Engineer: The target is the anti-sigma factor antagonist from Oceanospirillales.

Target sequence: MALELYLEEYHELAVITLEGALLASNADYLQNAVTLLLEDGYSRIVIDCEDLISMNSDGLAVLSDLVRELSSRESEGRLVLCNVSTRIRGLIHLSGLDQFLETVSGKNHAIDRVMH

Starting binder: GRYKINGKEQTEEEIAKGSAKRSKRFVELLMASYKGLKKDAKNSSNSPVINELLEKYAALLEKLMKGDLDDDEEYEILEEMFEISEKLKELLSQ

A model of the two together, with the target as the first chain:
């Protein structure tokens, strides 16, 4: 199953929509997209998971790396996930990543959260 | 406007190398958590139950480090590790 990434750009905010499965073959697509956004001056990232069907340990590792990267930068980065399915929330919870990774119920809520 | 982002094309070797690096980093995070729990266990009154749970956690972590697991196998291992971690936190807080 492939992964498609869709980007919406606003003034300080970017929304990345994931579609498909986040796996070893495409994990770097997400990492690279976020890195480029940070280089372009975006500091507030929303990842919309409404169409994300599955992910594995590669996906969890990318999310962990993104949280670490945003928290360690001199710029104040914010990362919020939204529309996370029950299975994927379970993976995030089981790995303990939910202690560092904020998830909210919908896209508009995520946008509001990264802006405050 | 919403638009599609194209990913960088990668060889099978590049994909495997990236996956190995990410898996190693993820396991290192879990190892650090394990070492913290083990340290807390040494500072409390010793308990055979706590030591048994730590040994089970370490064994599961070794399975993750070896790789060659499908998604369901990884999910089951992570679920068991989380349950052990929560039990350890409970016992150490008493």
């Amino acid at each position: 199953m492939a992964l498609e990434l869709y980007l919406e750009e606003y003034h300080e905010l970017a929304v990345i929509t994931l579609e498909g499965a986040l796996l070893a073959s495409n994990a770097d697509y997400l990492q690279n997209a976020v890195t480029l956004l940070l280089e372009d001056g975006y500091s507030r990232i929303v990842i919309d998971c409404e169409d994300l069907i599955s992910m594995n340990s590669d996906g969890l590792a990318v999310l962990s790396d993104l949280v670490r990267e945003l928290s360690s930068r001199e710029s104040e980065g914010r990362l919020v996930l939204c529309n996370v399915s029950t299975r994927i929330r379970g993976l995030i919870h089981l790995s303990g990543l939910d202690q560092f990774l904020e998830t909210v119920s919908g896209k508009n809520h995520a946008i509001d959260r990264v802006m405050h | 406007g919403r638009y599609k982002i194209n990913g960088k094309e990668q060889t099978e070797e590049e994909i495997a190398k990236g996956s190995a690096k990410r898996s190693k980093r993820f396991v290192e995070l879990l190892m650090a958590s394990y070492k913290g729990l083990k340290k807390d266990a040494k500072n409390s009154s010793n308990s055979p139950v706590i030591n048994e749970l730590l040994e089970k956690y370490a064994a599961l972590l070794e399975k993750l480090m070896k790789g060659d697991l499908d998604d369901d196998e990884e999910y089951e291992i992570l679920e068991e590790m989380f349950e052990i971690s929560e039990k350890l936190k409970e016992l150490l807080s008493q």

Analyst: Every structure and every effect on binding here comes from computation, not experiment.

Engineer: The first mutant swaps binder Ile15 to Gln, Arg25 to Val and Glu74 to Ala. On the target, Ile15 rests on Ala24 and Ser25, Arg25 pairs with Asp65 near Arg68, and Glu74 hydrogen-bonds to Ser57. Keep or toss?

Analyst: Toss; predicted binding worsens sharply, and no reliable pose emerges. Removing a nonpolar contact and two polar ones together may be too much, but no single swap can be blamed.

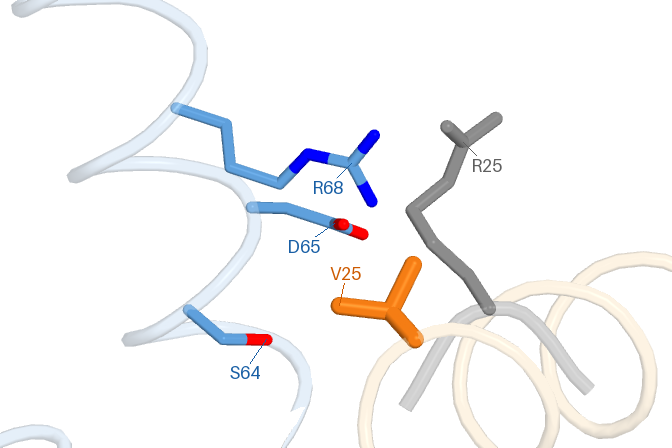
Binder Arg25 to Val beside target Ser64, Asp65 and Arg68, with the old side chain gray, the new one orange and target residues blue. The close-ups each come from a single predicted structure, whose polar contacts are dashed; the text follows the consensus of the predictions, so the two can differ.

Engineer: Binder loop residue Ile5 pairs backbones with target strand residue Leu5 and touches Leu7. What happens with Ile5 to Pro?

Analyst: Predicted binding gets weaker, and the placement becomes uncertain. Proline has no backbone NH, so it probably disrupts the strand pairing.

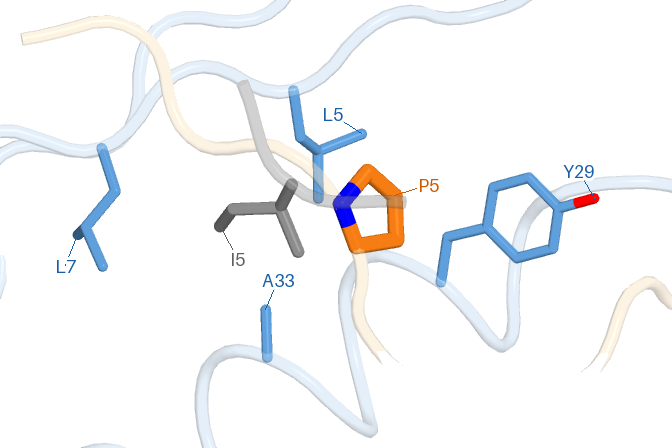
Binder Ile5 to Pro, overlaid on the earlier pose, near target Leu5, Leu7, Tyr29 and Ala33.

Engineer: Binder Gly18, in helix 1, has no steady contact. In helix 3, Glu74 bonds to target Ser57, and Tyr75 lies on target Leu91 and Leu94. Which way do Gly18 to Arg, Glu74 to Asp and Tyr75 to Glu move binding?

Analyst: Upward in the prediction, making this the running best. Arg18 forms a salt bridge with target Asp28, and Glu75 with target Arg87. Asp74 sits against target Asn56 and bonds to Ser57's backbone and side chain. Better charge matching likely helps, though the credit can't be divided.

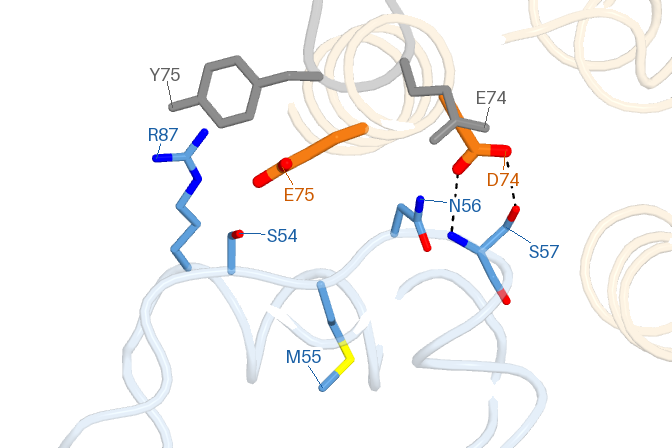
Binder Tyr75 to Glu and Glu74 to Asp near target Asn56, Ser57 and Arg87, with the old binder overlaid on the new pose.

Engineer: Binder Arg22, in helix 1, bridges target Asp28 and Asp58 and touches Ala61 and Val62. What's the effect of Arg22 to Gln?

Analyst: Negative, and strongly so in the model. Gln keeps only the contact with target Ala61. It seems unable to replace arginine's fit in this acidic patch.

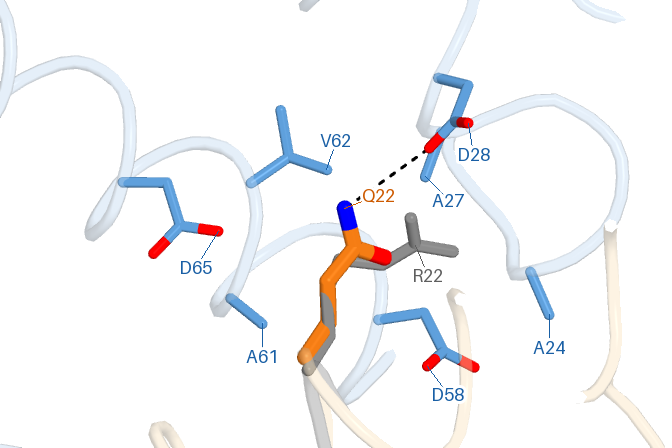
Binder Arg22 to Gln among target Asp28, Asp58, Ala61 and Val62.

Engineer: Binder Lys4 pairs with target Glu4 and touches Tyr6. Binder Gln10 bonds to target Asp28, and binder Asp71 to target Asn56, close to Asp58. Do Lys4 to Pro, Gln10 to Leu and Asp71 to Asn compromise recognition?

Analyst: Yes, predicted recognition suffers. Pro4 loses the salt bridge, Leu10 the hydrogen bond, and binder Arg22 its bridge to target Asp58. Asn71 keeps its bond and removes a like-charge pairing, but the polar losses probably outweigh that.

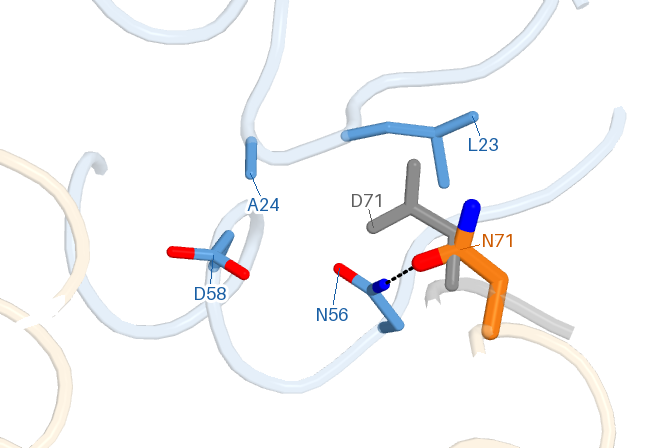
Binder Asp71 to Asn near target Leu23, Ala24, Asn56 and Asp58.

Engineer: Now binder Ile5 to Leu, Gln10 to Tyr and Asp74 to Glu. The old residues hold the target's strand, Asp28 and Ser57, respectively. Keep or toss?

Analyst: Toss; expected binding falls steeply. There is no trustworthy pose, so contacts can't show which swap is responsible.

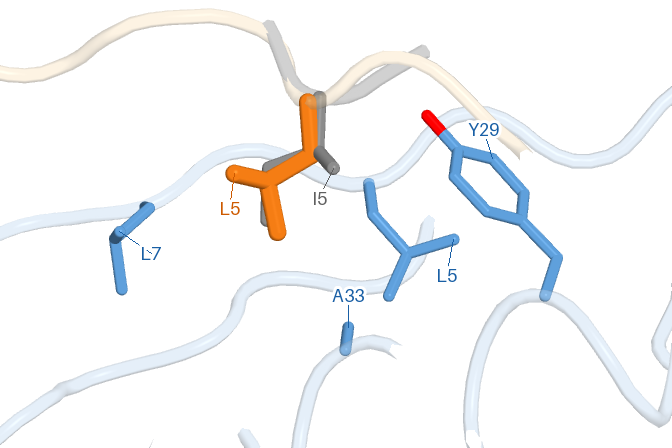
Binder Ile5 to Leu near target Leu5, Leu7, Tyr29 and Ala33.

Engineer: Binder Phe26, in helix 1, lies against target Ser57, Leu60, Ala61 and Ser95. What happens with Phe26 to Ser?

Analyst: Predicted binding improves, and this becomes the running best. Ser26 touches only target Ser57, but binder Arg18 now nestles against target Asp28, and Arg22 against target Ala27 and Asp58. The ring may have been too bulky for the helix to seat well.

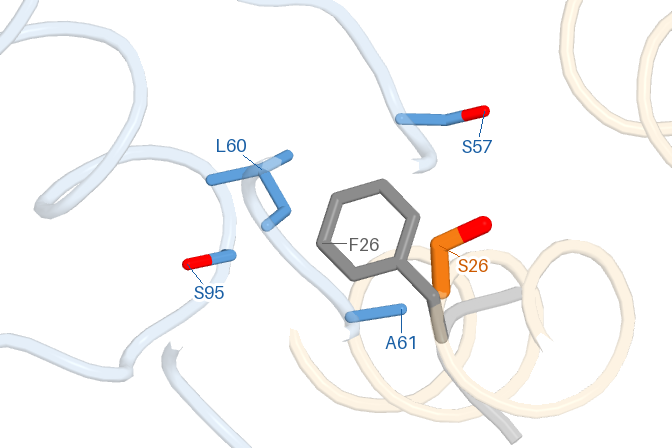
Binder Phe26 to Ser near target Ser57, Leu60, Ala61 and Ser95.

Engineer: Binder Ile5 holds the target strand, while Gly7 grazes target Tyr29 and Glu28 grazes target Arg68. Which way do Ile5 to Asp, Gly7 to Ser and Glu28 to Ala move binding?

Analyst: Far downward, as computed. Asp5 moves to target Tyr29, Ser7 brushes target Asn32, and Ala28 has no steady partner. The strand pairing slips, with binder Tyr3 now bonded to target Leu5 instead of Leu7. A charge facing those leucines is a plausible cause, though it isn't isolated.

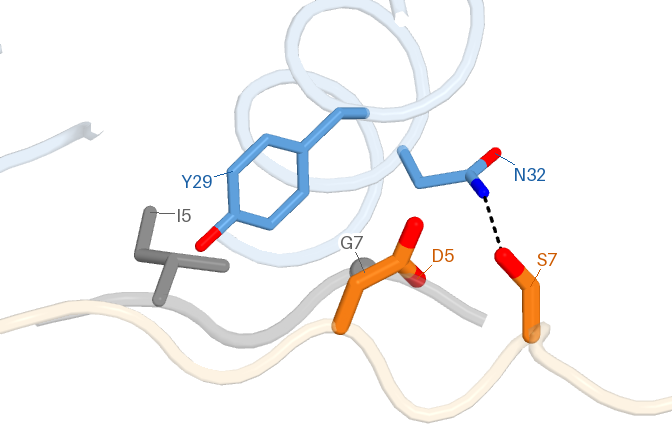
Binder Ile5 to Asp and Gly7 to Ser near target Tyr29 and Asn32, with the old binder overlaid on the new pose.

Engineer: Binder Leu29, in helix 1, touches target Leu97. The effect of Leu29 to Phe?

Analyst: Negative, by a wide predicted margin. The ring meets target Ser64 instead, while binder Gln10 loses target Asp28 and Ile15 loses target Ala24. Extra bulk may lever the helix out of place.

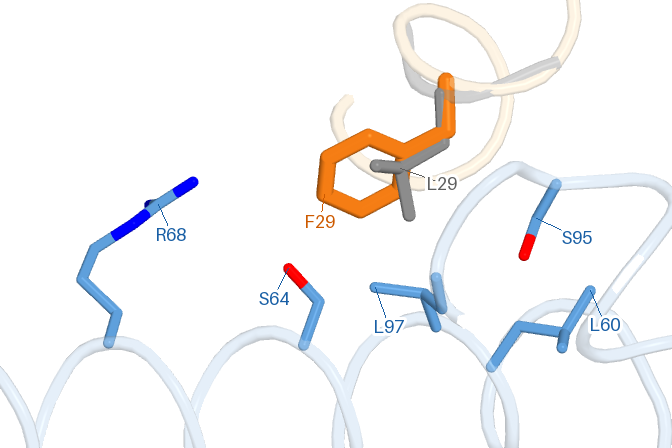
Binder Leu29 to Phe near target Leu60, Ser64, Arg68, Ser95 and Leu97.

Engineer: Binder loop residue Gln10 hydrogen-bonds to target Asp28. Does Gln10 to Val compromise recognition?

Analyst: Yes, severely in the prediction. Val makes no lasting contact, the pose shifts, and binder Tyr3 loses its backbone bond to target Leu7. A polar side chain here probably helps position the loop.

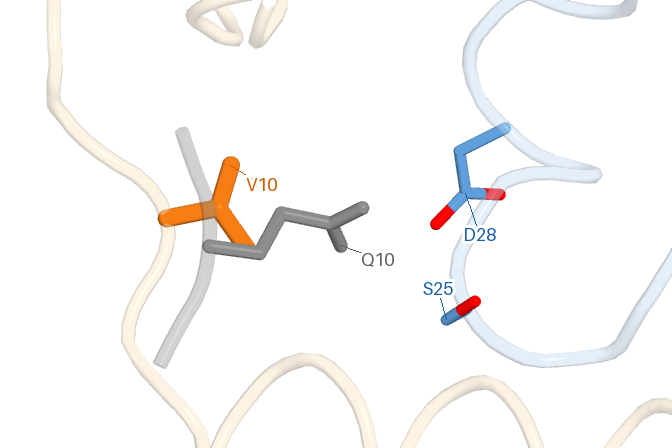
Binder Gln10 to Val near target Ser25 and Asp28.

Engineer: Binder Arg22 now pairs with target Asp28 and touches Ala27, Asp58, Ala61 and Val62. Arg22 to Lys: keep or toss?

Analyst: Toss; modelled binding is much worse. Lys touches the same four residues, but its salt bridge goes to target Asp65 instead. Positive charge alone is apparently insufficient, and shape and bonding geometry may matter more.

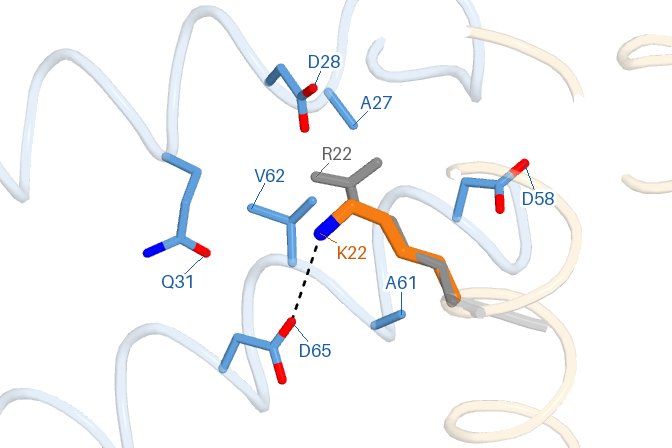
Binder Arg22 to Lys among target Ala27, Asp28, Asp58, Ala61, Val62 and Asp65.

Engineer: Binder Asp71, in helix 3, touches target Leu23 and bonds to Asn56 and the Ala24 backbone, near negatively charged Asp58. What happens with Asp71 to Tyr?

Analyst: Predicted binding gets much weaker. Tyr gains hydrogen bonds to target Ser54 and Met55 but gives up both original ones, and binder Gln10 loses target Asp28. The large ring may displace the binder from these loops.

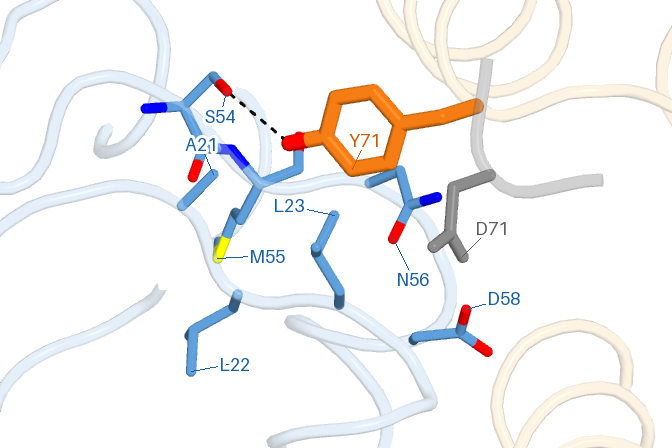
Binder Asp71 to Tyr near target Leu23, Ser54, Met55, Asn56 and Asp58.

Engineer: Binder Ser26 touches only target Ser57. In what direction would Ser26 to Val move binding?

Analyst: Upward, by prediction, so it is carried forward as the running best. Val also reaches target Leu60 and Ala61, likely covering that nonpolar spot without phenylalanine's bulk. Binder Gln10 trades target Asp28 for the Ser25 backbone.

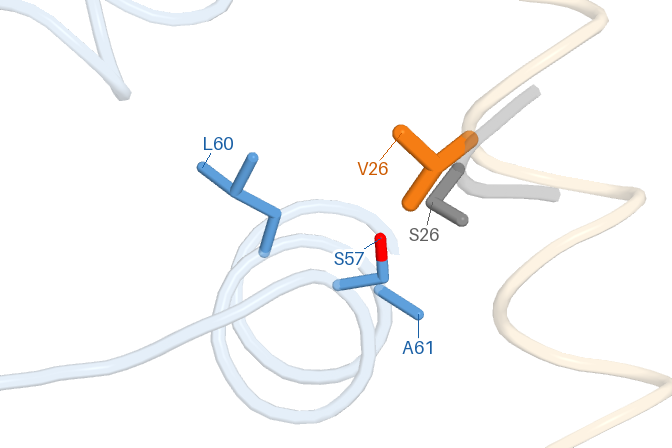
Binder Ser26 to Val against target Ser57, Leu60 and Ala61.

Engineer: In this design, binder Arg22 bridges target Asp28 and Asp58, bonds to the Ala24 backbone and touches Ala61. The effect of Arg22 to His?

Analyst: Neutral; predicted binding is about the same, and Arg stays. His lacks the salt bridges but hydrogen-bonds to target Asp58 and still touches Ala61. A flat, hydrogen-bonding group may suffice, although Gln and Lys were tried in earlier designs, which blurs the comparison.

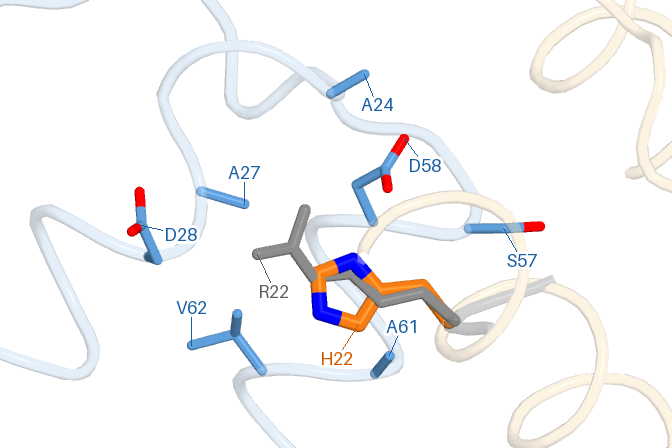
Binder Arg22 to His near target Ala24, Asp28, Asp58 and Ala61.

Engineer: Binder Tyr3 bonds to target Glu9 and the Leu7 backbone, and Ile5 pairs with target Leu5. Binder Leu64, in helix 2, skims target Ser57. Do Tyr3 to Val, Ile5 to Pro and Leu64 to Phe compromise recognition?

Analyst: Yes, recognition is predicted to decline. Val3 pairs with target Leu5, Pro5 moves to target Tyr29, and Phe64 leans on target Ser57. Binder Lys4 loses its bridge to target Glu4. The slipped pairing is a likely cause, consistent with proline's effect alone.

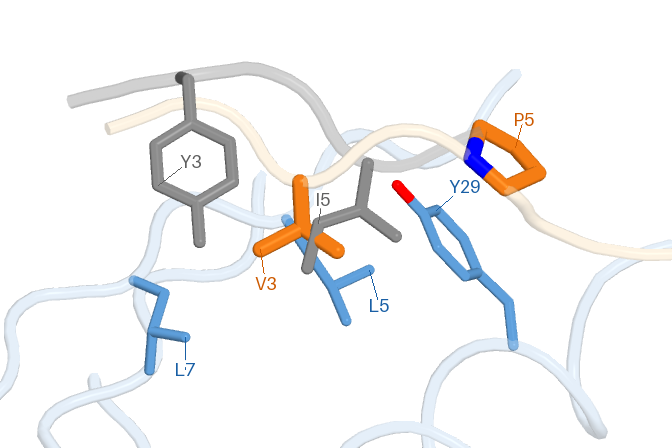
Binder Tyr3 to Val and Ile5 to Pro near target Leu5, Leu7 and Tyr29, with the old binder overlaid on the new pose.

Engineer: Binder Gln10 bonds to the backbone of target Ser25. Binder Leu29 just reaches target Ser64 and Ser95, and Ser33 brushes target Leu94. Gln10 to Trp, Leu29 to Met and Ser33 to Thr: keep or toss?

Analyst: Toss; computed binding drops heavily. Met29 rests on target Ser64 and Thr33 bonds to the target's Leu94 backbone, but Trp10 finds no steady partner, and binder Tyr3 loses its backbone bond to target Leu7. That resembles Gln10 to Val, so position 10 is a suspect.

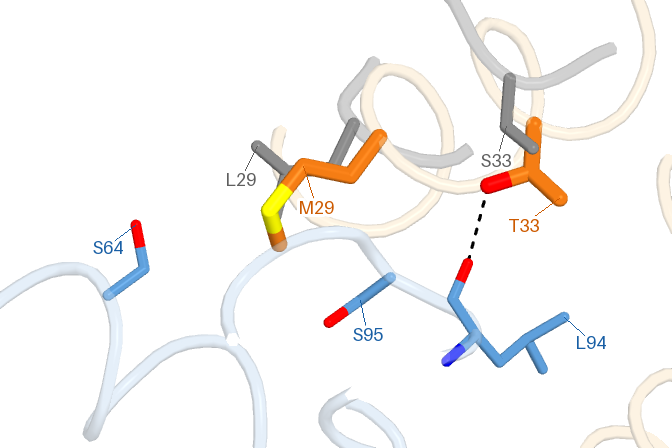
Binder Leu29 to Met and Ser33 to Thr near target Ser64, Leu94 and Ser95.

Engineer: Which design comes out best overall?

Analyst: The one carrying Gly18 to Arg, Phe26 to Val, Glu74 to Asp and Tyr75 to Glu. It is predicted to bind far better than the start, with a confidently modelled interface.

Its sequence: GRYKINGKEQTEEEIAKRSAKRSKRVVELLMASYKGLKKDAKNSSNSPVINELLEKYAALLEKLMKGDLDDDEDEEILEEMFEISEKLKELLSQ

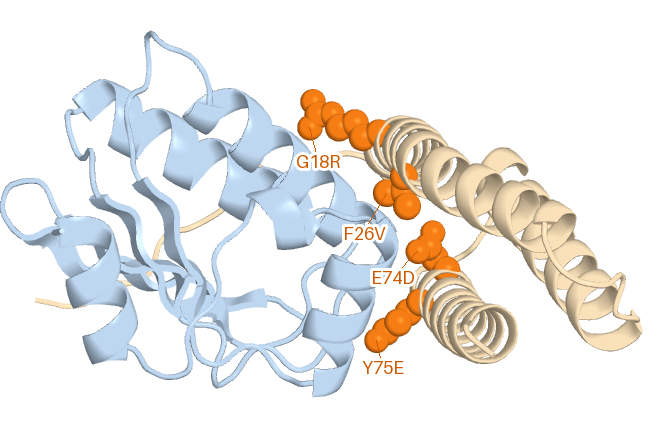
The whole final complex, with the target pale blue, the binder pale orange and side chains that differ from the start as orange spheres.

Engineer: What does this target want from a binder?

Analyst: The predictions favor a loop paired with the target's strand, with binder Tyr3 and Ile5 against target Leu7 and Leu5, and polar Gln10 holding nearby. On helix 1, they favor arginines at 18 and 22 facing the target's Asp28 and Asp58 patch, with His tolerated at 22, and a small nonpolar side chain at 26. Binder Arg25 supplies a further bridge to target Asp65.

On helix 3, the favored design has short hydrogen-bonding side chains at 71 and 74 for target Asn56 and Ser57, and an acid at 75 for target Arg87. The swaps at 18, 74 and 75 are supported only as a group.

The predictions argue against proline at binder position 5, Val at 10, Gln or Lys at 22, and aromatic rings at 26, 29 or 71. Extra contacts at one position seem to be worth little when they unsettle the rest of the interface.